Designing a nanobody against a pyridoxamine 5'-phosphate oxidase N-terminal domain-containing protein

A tryptophan, the largest of the amino acids, sits in a helix at the site considered here, among glutamates and aliphatic side chains. The target is a pyridoxamine 5'-phosphate oxidase N-terminal domain-containing protein from Actinomycetes, and the binder is a 113-residue nanobody. Every structure and every verdict on binding comes from computer prediction, not measurement.

Target sequence: MEDNTWTPPISPGKKALPEEVGLWLEARACPTVATVEPDGRPQLSVVWAHCTAQDVLFATVRGRRKYDNIVRNPHVTVLISPPDDQDHYVEIRGTAQIEGDGRELIDLLHERHRGTRPYPWDGPDDERVVVRVVPDRILVFHG

Starting nanobody: DVQLQASGGGSVQAGGSLRLSCVASQNISGFTFMGWYRQVPGSQRERVALILTKLILYAGSVEGRFTISRDNAKNSIYLQMNNLKPEDSAVYYCRAERGTSYWGQGTQVTVSS

Computed backbone of the complex, before any changes:
Amino acid sequence: MEDNTWTPPISPGKKALPEEVGLWLEARACPTVATVEPDGRPQLSVVWAHCTAQDVLFATVRGRRKYDNIVRNPHVTVLISPPDDQDHYVEIRGTAQIEGDGRELIDLLHERHRGTRPYPWDGPDDERVVVRVVPDRILVFHG
Amino acid sequence: DVQLQASGGGSVQAGGSLRLSCVASQNISGFTFMGWYRQVPGSQRERVALILTKLILYAGSVEGRFTISRDNAKNSIYLQMNNLKPEDSAVYYCRAERGTSYWGQGTQVTVSS
Repeated sequence: MEDNTWTPPISPGKKALPEEVGLWLEARACPTVATVEPDGRPQLSVVWAHCTAQDVLFATVRGRRKYDNIVRNPHVTVLISPPDDQDHYVEIRGTAQIEGDGRELIDLLHERHRGTRPYPWDGPDDERVVVRVVPDRILVFHG
Repeated sequence: DVQLQASGGGSVQAGGSLRLSCVASQNISGFTFMGWYRQVPGSQRERVALILTKLILYAGSVEGRFTISRDNAKNSIYLQMNNLKPEDSAVYYCRAERGTSYWGQGTQVTVSS
């Protein structure tokens, strides 16, 4: 349950995500994440994601393409639309931070998207991590 | 400036129904979402139901019993509340969001056992 009925103004030095981003993710929107390849080309993948009031969170595995790209170049872009309305979207340009154990996050996301927990498809050697995307620019488009 | 006028509250016995209405002073097709929240004294407002362009979200406690709808021609949203329970008693507020939140004055719903 969202615990406030007010959307506070964006404070100096903080960026709040548009409230609809959290609502779309709650409704199982699947964002596209762009990372930067060694040769400068964008690499896109679809993720399950969660958010705080400020940041977007997703879980990946150490050594996957997007993980390696983020370690090399932490600039990422996230595109989010409502699940069945592609004429609205939010583009989030930000800096990715790799954080510790992502097991709780991937379990939360699996439960949201598939109805059960735990997430069943990590192998014994997979190291699940959280990626926190800290926005520095947020663009909203609606048709 | 957007004004929201909520109505339709009242007293009913458990198992009864009420329909809330919220009329906006401006065209509602431009809002990112509209919806209903409720508040019991001493608690924070809680989300009950939201309607976005094509997406509808309900609080788990009301799903299957409450239905939100929108009529763009009347600049209105509605909340049909069926099988009401005493725990649904609250002041119900409508909300409209367009970068800024707009709130109605609220309408009291009281459900007695």

Residues are numbered sequentially along each chain, without an antibody numbering scheme. Mutations are always in the binder, and each candidate is built on the running best and compared with it. The starting nanobody has no reliably modelled position on the target.

The first candidate carries L57T, which replaces a CDR2 leucine with smaller, polar threonine. Checked in silico, it looks like a downgrade. Neither version docks convincingly, so no contact can explain the difference.

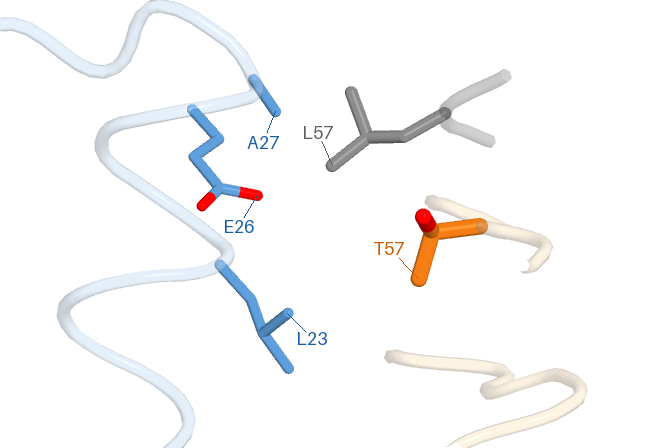
L57T near target L23, E26 and A27, with the old side chain gray, the new one orange and target residues blue. Each close-up shows one of several predicted models, with close polar atoms joined by dashes; the discussion ignores those that don't recur across predictions.

Next, F33Q exchanges an aromatic ring in CDR1, as yet without a known partner, for an amide. The computational screen predicts weaker binding. The placement stays uncertain, leaving the cause open.

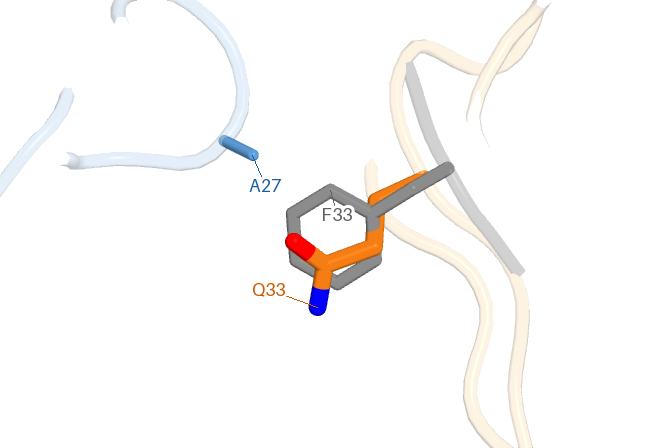
F33Q near target A27, with the old binder laid onto the new pose.

The third candidate combines L50I and K54R in CDR2 with S101A in CDR3, none at a position with established contacts. With these included, the binder is expected to underperform the running best. The mutations are chemically mild, and without a dependable complex none can be singled out.

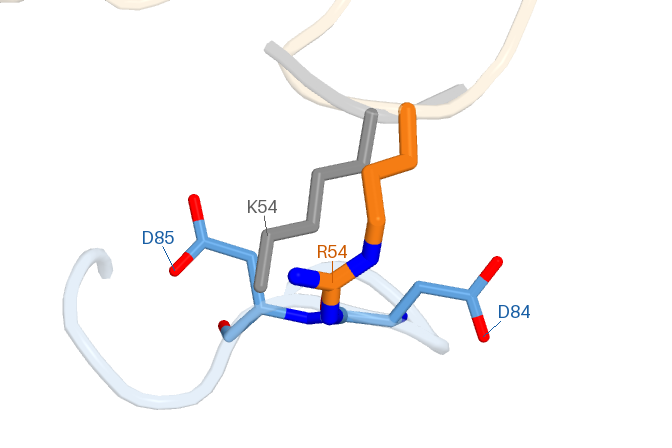
K54R near target D84 and D85.

L52V, T53N and L57F together reshape CDR2, shortening one leucine, turning a threonine into an amide and making another leucine aromatic. In silico, the set looks like a downgrade. There are still no trustworthy contacts to interpret.

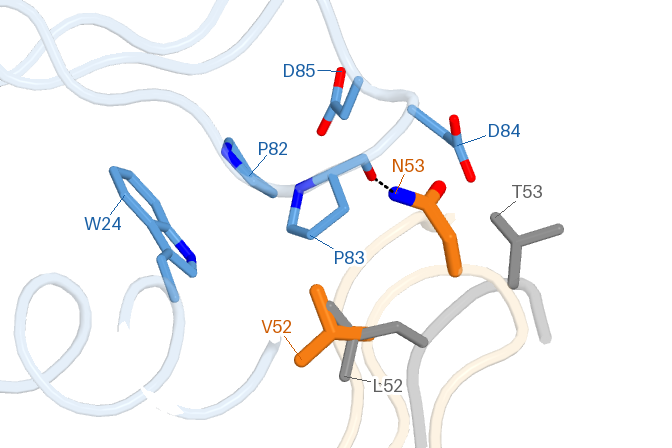
T53N and L52V near target W24 and P82 to D85, with the old binder laid onto the new pose.

S29F adds a ring to CDR1 while T53S removes a methyl group from CDR2. The screen predicts that the pair weakens binding. The nanobody again fails to settle, and the structure offers no reason.

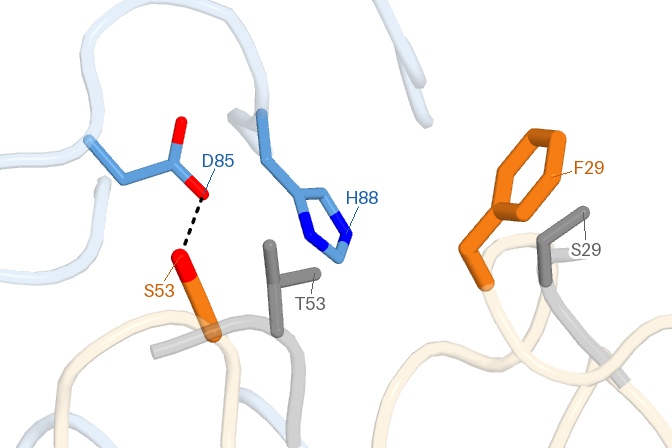
T53S and S29F, with target D85 and H88.

G30R and T32R replace two small CDR1 residues with long, positively charged arginines. With both present, the binder is predicted to outbind the running best, and it now docks in a credible position. Binder R32 packs against target E20 and forms a salt bridge with it, while binder R30 only grazes target H142. Charge pairing plausibly helps locate the loop on this acidic helix, although the two mutations are not tested separately. Both are carried forward.

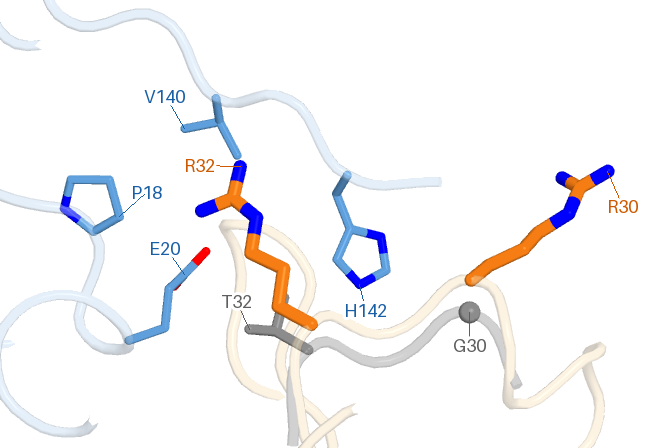
T32R and G30R, with target P18, E20, V140 and H142.

R32S then shortens the arginine that packs and pairs with target E20. Checked in silico, this looks like a downgrade. Serine still hydrogen-bonds to E20, but the packing and salt bridge disappear, the nanobody shifts, and binder L55 leaves target W24. A small polar group apparently cannot replace a side chain that lies along the target surface, so R32 stays.

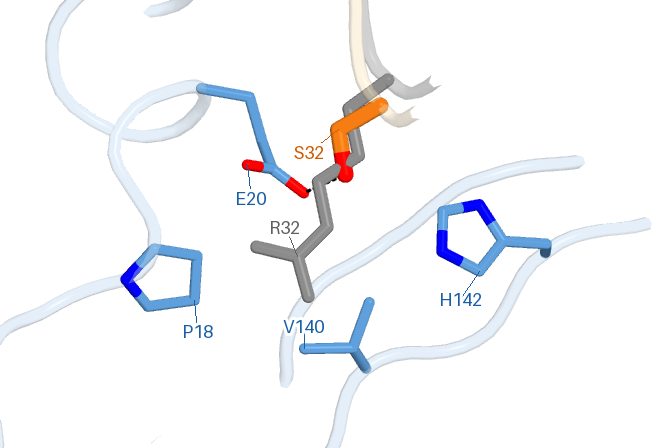
R32S, with target P18, E20, V140 and H142.

In CDR3, E97Y replaces a glutamate that sits close to the like charge of target E19. The screen predicts stronger binding. Tyrosine packs against E19 and hydrogen-bonds to its backbone, probably turning a repulsion into a useful contact. The gain comes even though binder L55 loses its packing on target W24. Y97 joins the running best.

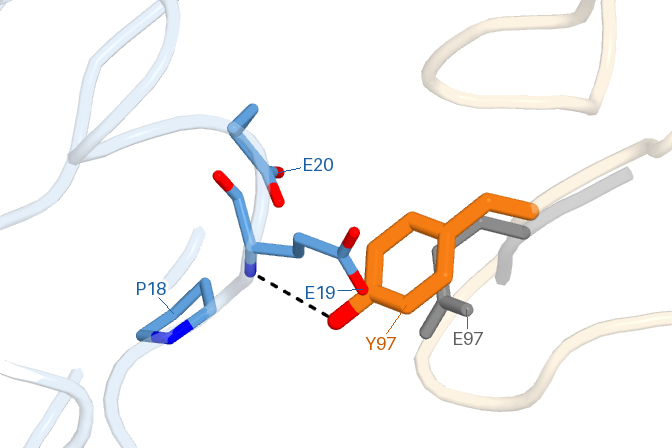
E97Y, with target P18, E19 and E20.

The next candidate pairs F31Y, at a CDR1 phenylalanine that brushes target H142, with Y97A, which removes the ring lying against target E19. So altered, the binder is expected to fall far below the running best. It no longer has a reliable docking position. Losing the tyrosine's packing and hydrogen bond is a plausible cause, but the new hydroxyl at binder position 31 may also contribute.

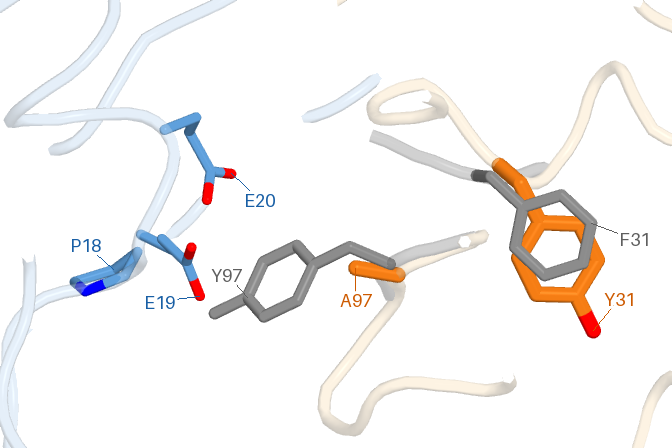
Y97A and F31Y, with target P18, E19 and E20, the variant laid onto the earlier design's pose.

L50I, now alone, moves the branch point of a CDR2 side chain that packs against target L23. In silico, it looks like a wash. Isoleucine makes only glancing contact with L23, while binder F33 gains packing on target E20 and binder L55 on target P83. These shifts may offset one another, and the running best is unchanged.

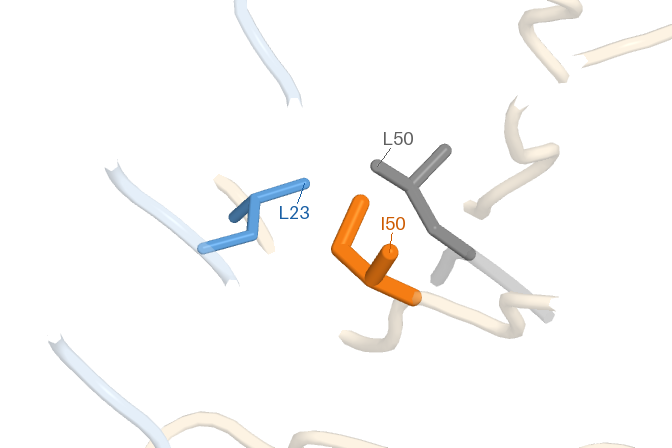
L50I beside target L23.

L57T returns in the docked nanobody, where the leucine also rests on target L23. The screen predicts essentially unchanged binding. Threonine makes no persistent contact with the target, which suggests that this leucine's packing is worth little in the present arrangement. The mutation is not kept.

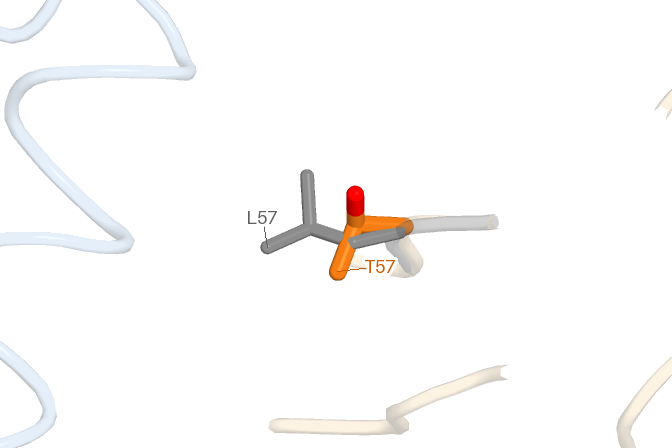
L57T, with the old binder laid onto the new pose and no target residue close enough to draw.

R95K exchanges one positive side chain for another at a CDR3 position that forms a salt bridge with target E19. With lysine included, the binder is predicted to outperform the running best. The salt bridge survives, and binder S101 gains a hydrogen bond to the same glutamate. Lysine's smaller charged tip may leave room for both partners to approach. K95 is carried forward.

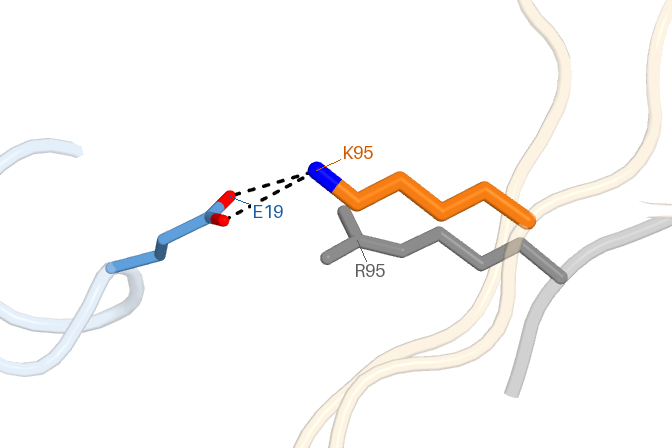
R95K beside target E19.

F31L replaces the CDR1 ring at the fringe of target H142 with an aliphatic side chain. Checked in silico, it makes no real difference. Leucine touches H142 just as lightly, so an aromatic ring seems unnecessary for this peripheral contact. The running best retains F31.

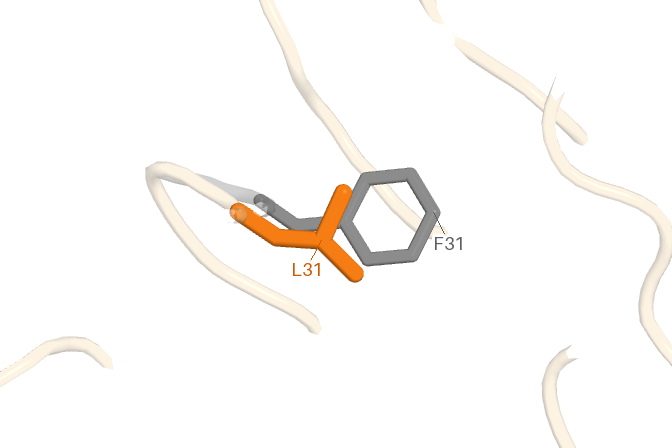
F31L, with no target residue close enough to draw.

L55Q puts an amide in place of a CDR2 leucine that packs against target A27. The screen predicts weaker binding. Glutamine keeps the A27 contact and binder L57 gains packing on target E26 and A27, but binder K54 loses its packing on target D85. One possible cost is that the amide sits against a nonpolar surface without a hydrogen bond to the target in return.

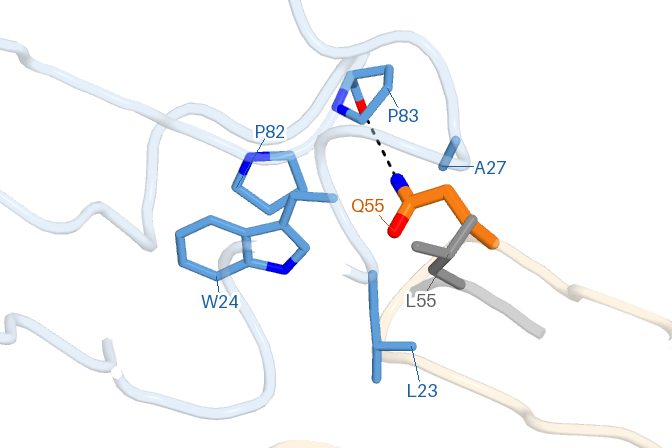
L55Q, with target L23, W24, A27, P82 and P83.

Another candidate combines L50I, L55Q and I56T in CDR2. The original leucines at 50 and 55 pack on target L23 and A27 respectively, while I56 has no lasting target contact. With all three mutations, the binder is expected to outbind the running best.

I50 and Q55 preserve those contacts, and Q55 now also packs on target P83 and hydrogen-bonds to its backbone. T56 remains out of steady contact. Elsewhere, binder framework residue R47 packs on target L23, binder L52 packs on target W24, and binder K54 hydrogen-bonds to the backbone of target D84, although binder T53 leaves target H88. The loop seems to settle so that the glutamine finds a partner. Neither L50I nor L55Q helps alone, and I56T is never isolated, so credit belongs to the combination. All three are carried forward.

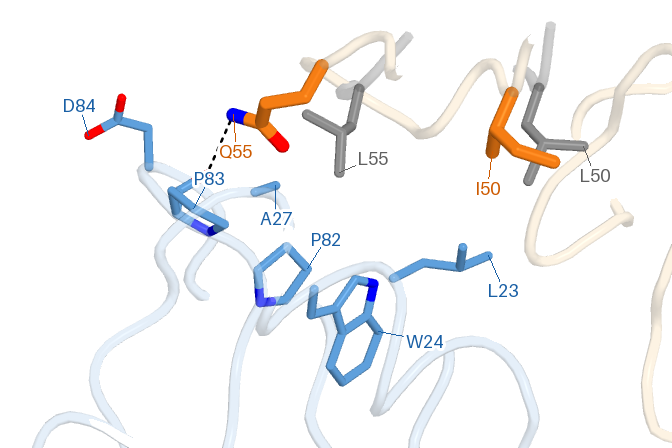
L55Q and L50I, with target L23, W24, A27 and P82 to D84.

R32Y revisits the CDR1 arginine, which by now packs on target E20, V140 and H142 and keeps its salt bridge to E20. In silico, the exchange looks like a wash. Tyrosine gives up the salt bridge but packs on target E20, H88 and H142. Binder Y97 gains a hydrogen bond to target E20, and binder K54 gains packing on target D84. Taken with the serine result, this suggests that reach and packing can make up for charge here. R32 remains.

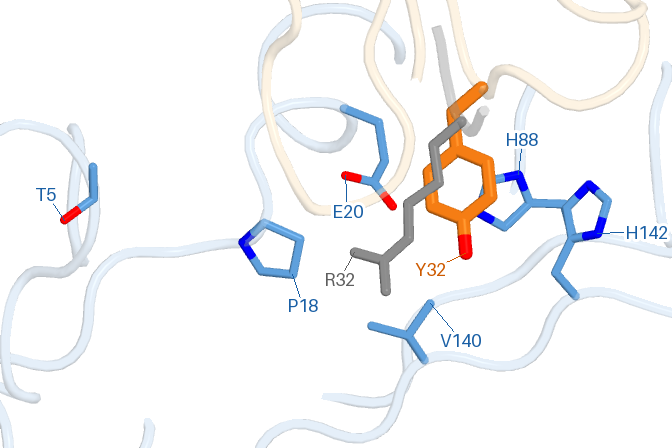
R32Y, with target P18, E20, H88, V140 and H142.

L52Y and Q55F bring two rings into CDR2. They replace the leucine against target L23 and W24 and the glutamine that packs on target A27 and P83 and bonds to the P83 backbone. The screen predicts much weaker binding. Y52 contacts target W24 and P82 but loses L23. F55 contacts target W24, A27 and P83 but cannot make the side-chain hydrogen bond, and binder R32 loses target V140. The rings may be too bulky for a close fit, though their individual effects cannot be separated.

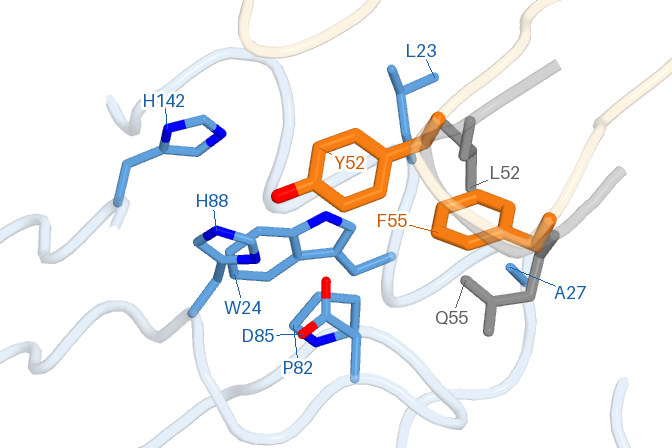
Q55F and L52Y, with target residues including L23, W24, A27 and P82.

S29L enlarges a CDR1 serine that skims target H142, while L57Y replaces the CDR2 leucine now lying across target L23, E26 and A27. With this pair, the binder is expected to fall well short of the running best. L29 still only skims H142, and Y57 trades its packing for a hydrogen bond to target E26. Binder T53 regains target H88, but binder L52 loses target L23 and W24, and binder K54 loses its bond to the target D84 backbone. Since a smaller residue at 57 is tolerated in an earlier docked design, the tyrosine's bulk may be displacing CDR2, though S29L cannot be excluded.

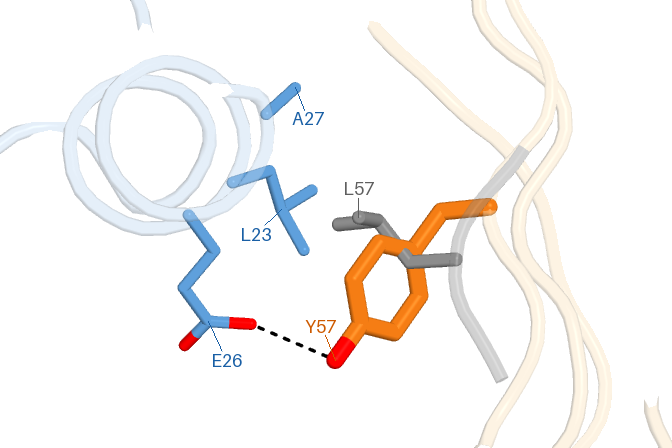
L57Y, with target L23, E26 and A27.

The best design overall is therefore the candidate that adds L50I, L55Q and I56T to G30R, T32R, E97Y and R95K. It has a confidently modelled interface and is predicted to bind far better than the starting nanobody.

Final nanobody: DVQLQASGGGSVQAGGSLRLSCVASQNISRFRFMGWYRQVPGSQRERVAIILTKQTLYAGSVEGRFTISRDNAKNSIYLQMNNLKPEDSAVYYCKAYRGTSYWGQGTQVTVSS

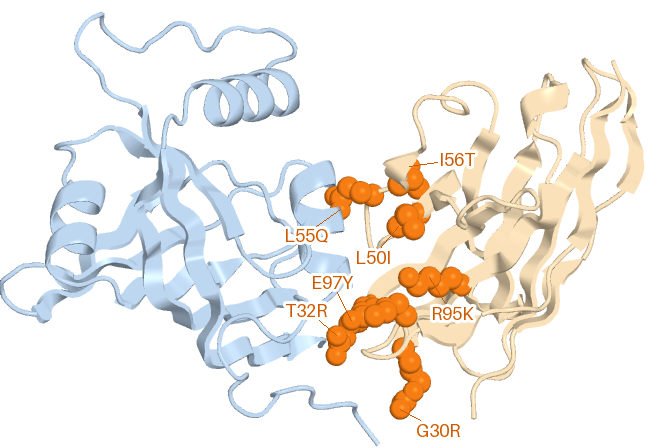
The final complex, with the target pale blue, the binder pale orange and side chains that differ from the start as orange spheres.

The predictions favor a binder that meets both the acidic and the nonpolar parts of the target helix. At target E19, they favor lysine at binder position 95 for a salt bridge and tyrosine at 97 for packing and a backbone hydrogen bond. At target E20, binder position 32 needs a large side chain, with arginine or tyrosine serving about equally. In the final model, binder F33 also lies across target E19, E20 and L23, and binder R47 pairs with target E26.

Over target L23, W24 and A27, the favored design places aliphatic side chains at binder positions 50, 52 and 57, of which 57 appears the most dispensable. Binder K54 and Q55 hydrogen-bond to the target backbone at D84 and P83, but the glutamine is favored only alongside I50 and T56. The predictions argue against an acid facing target E19, a small residue at binder position 32, and removing the ring at 97 along with F31Y. They also disfavor the combinations that bring aromatic bulk to binder positions 52, 55 or 57, even where the rings make new contacts.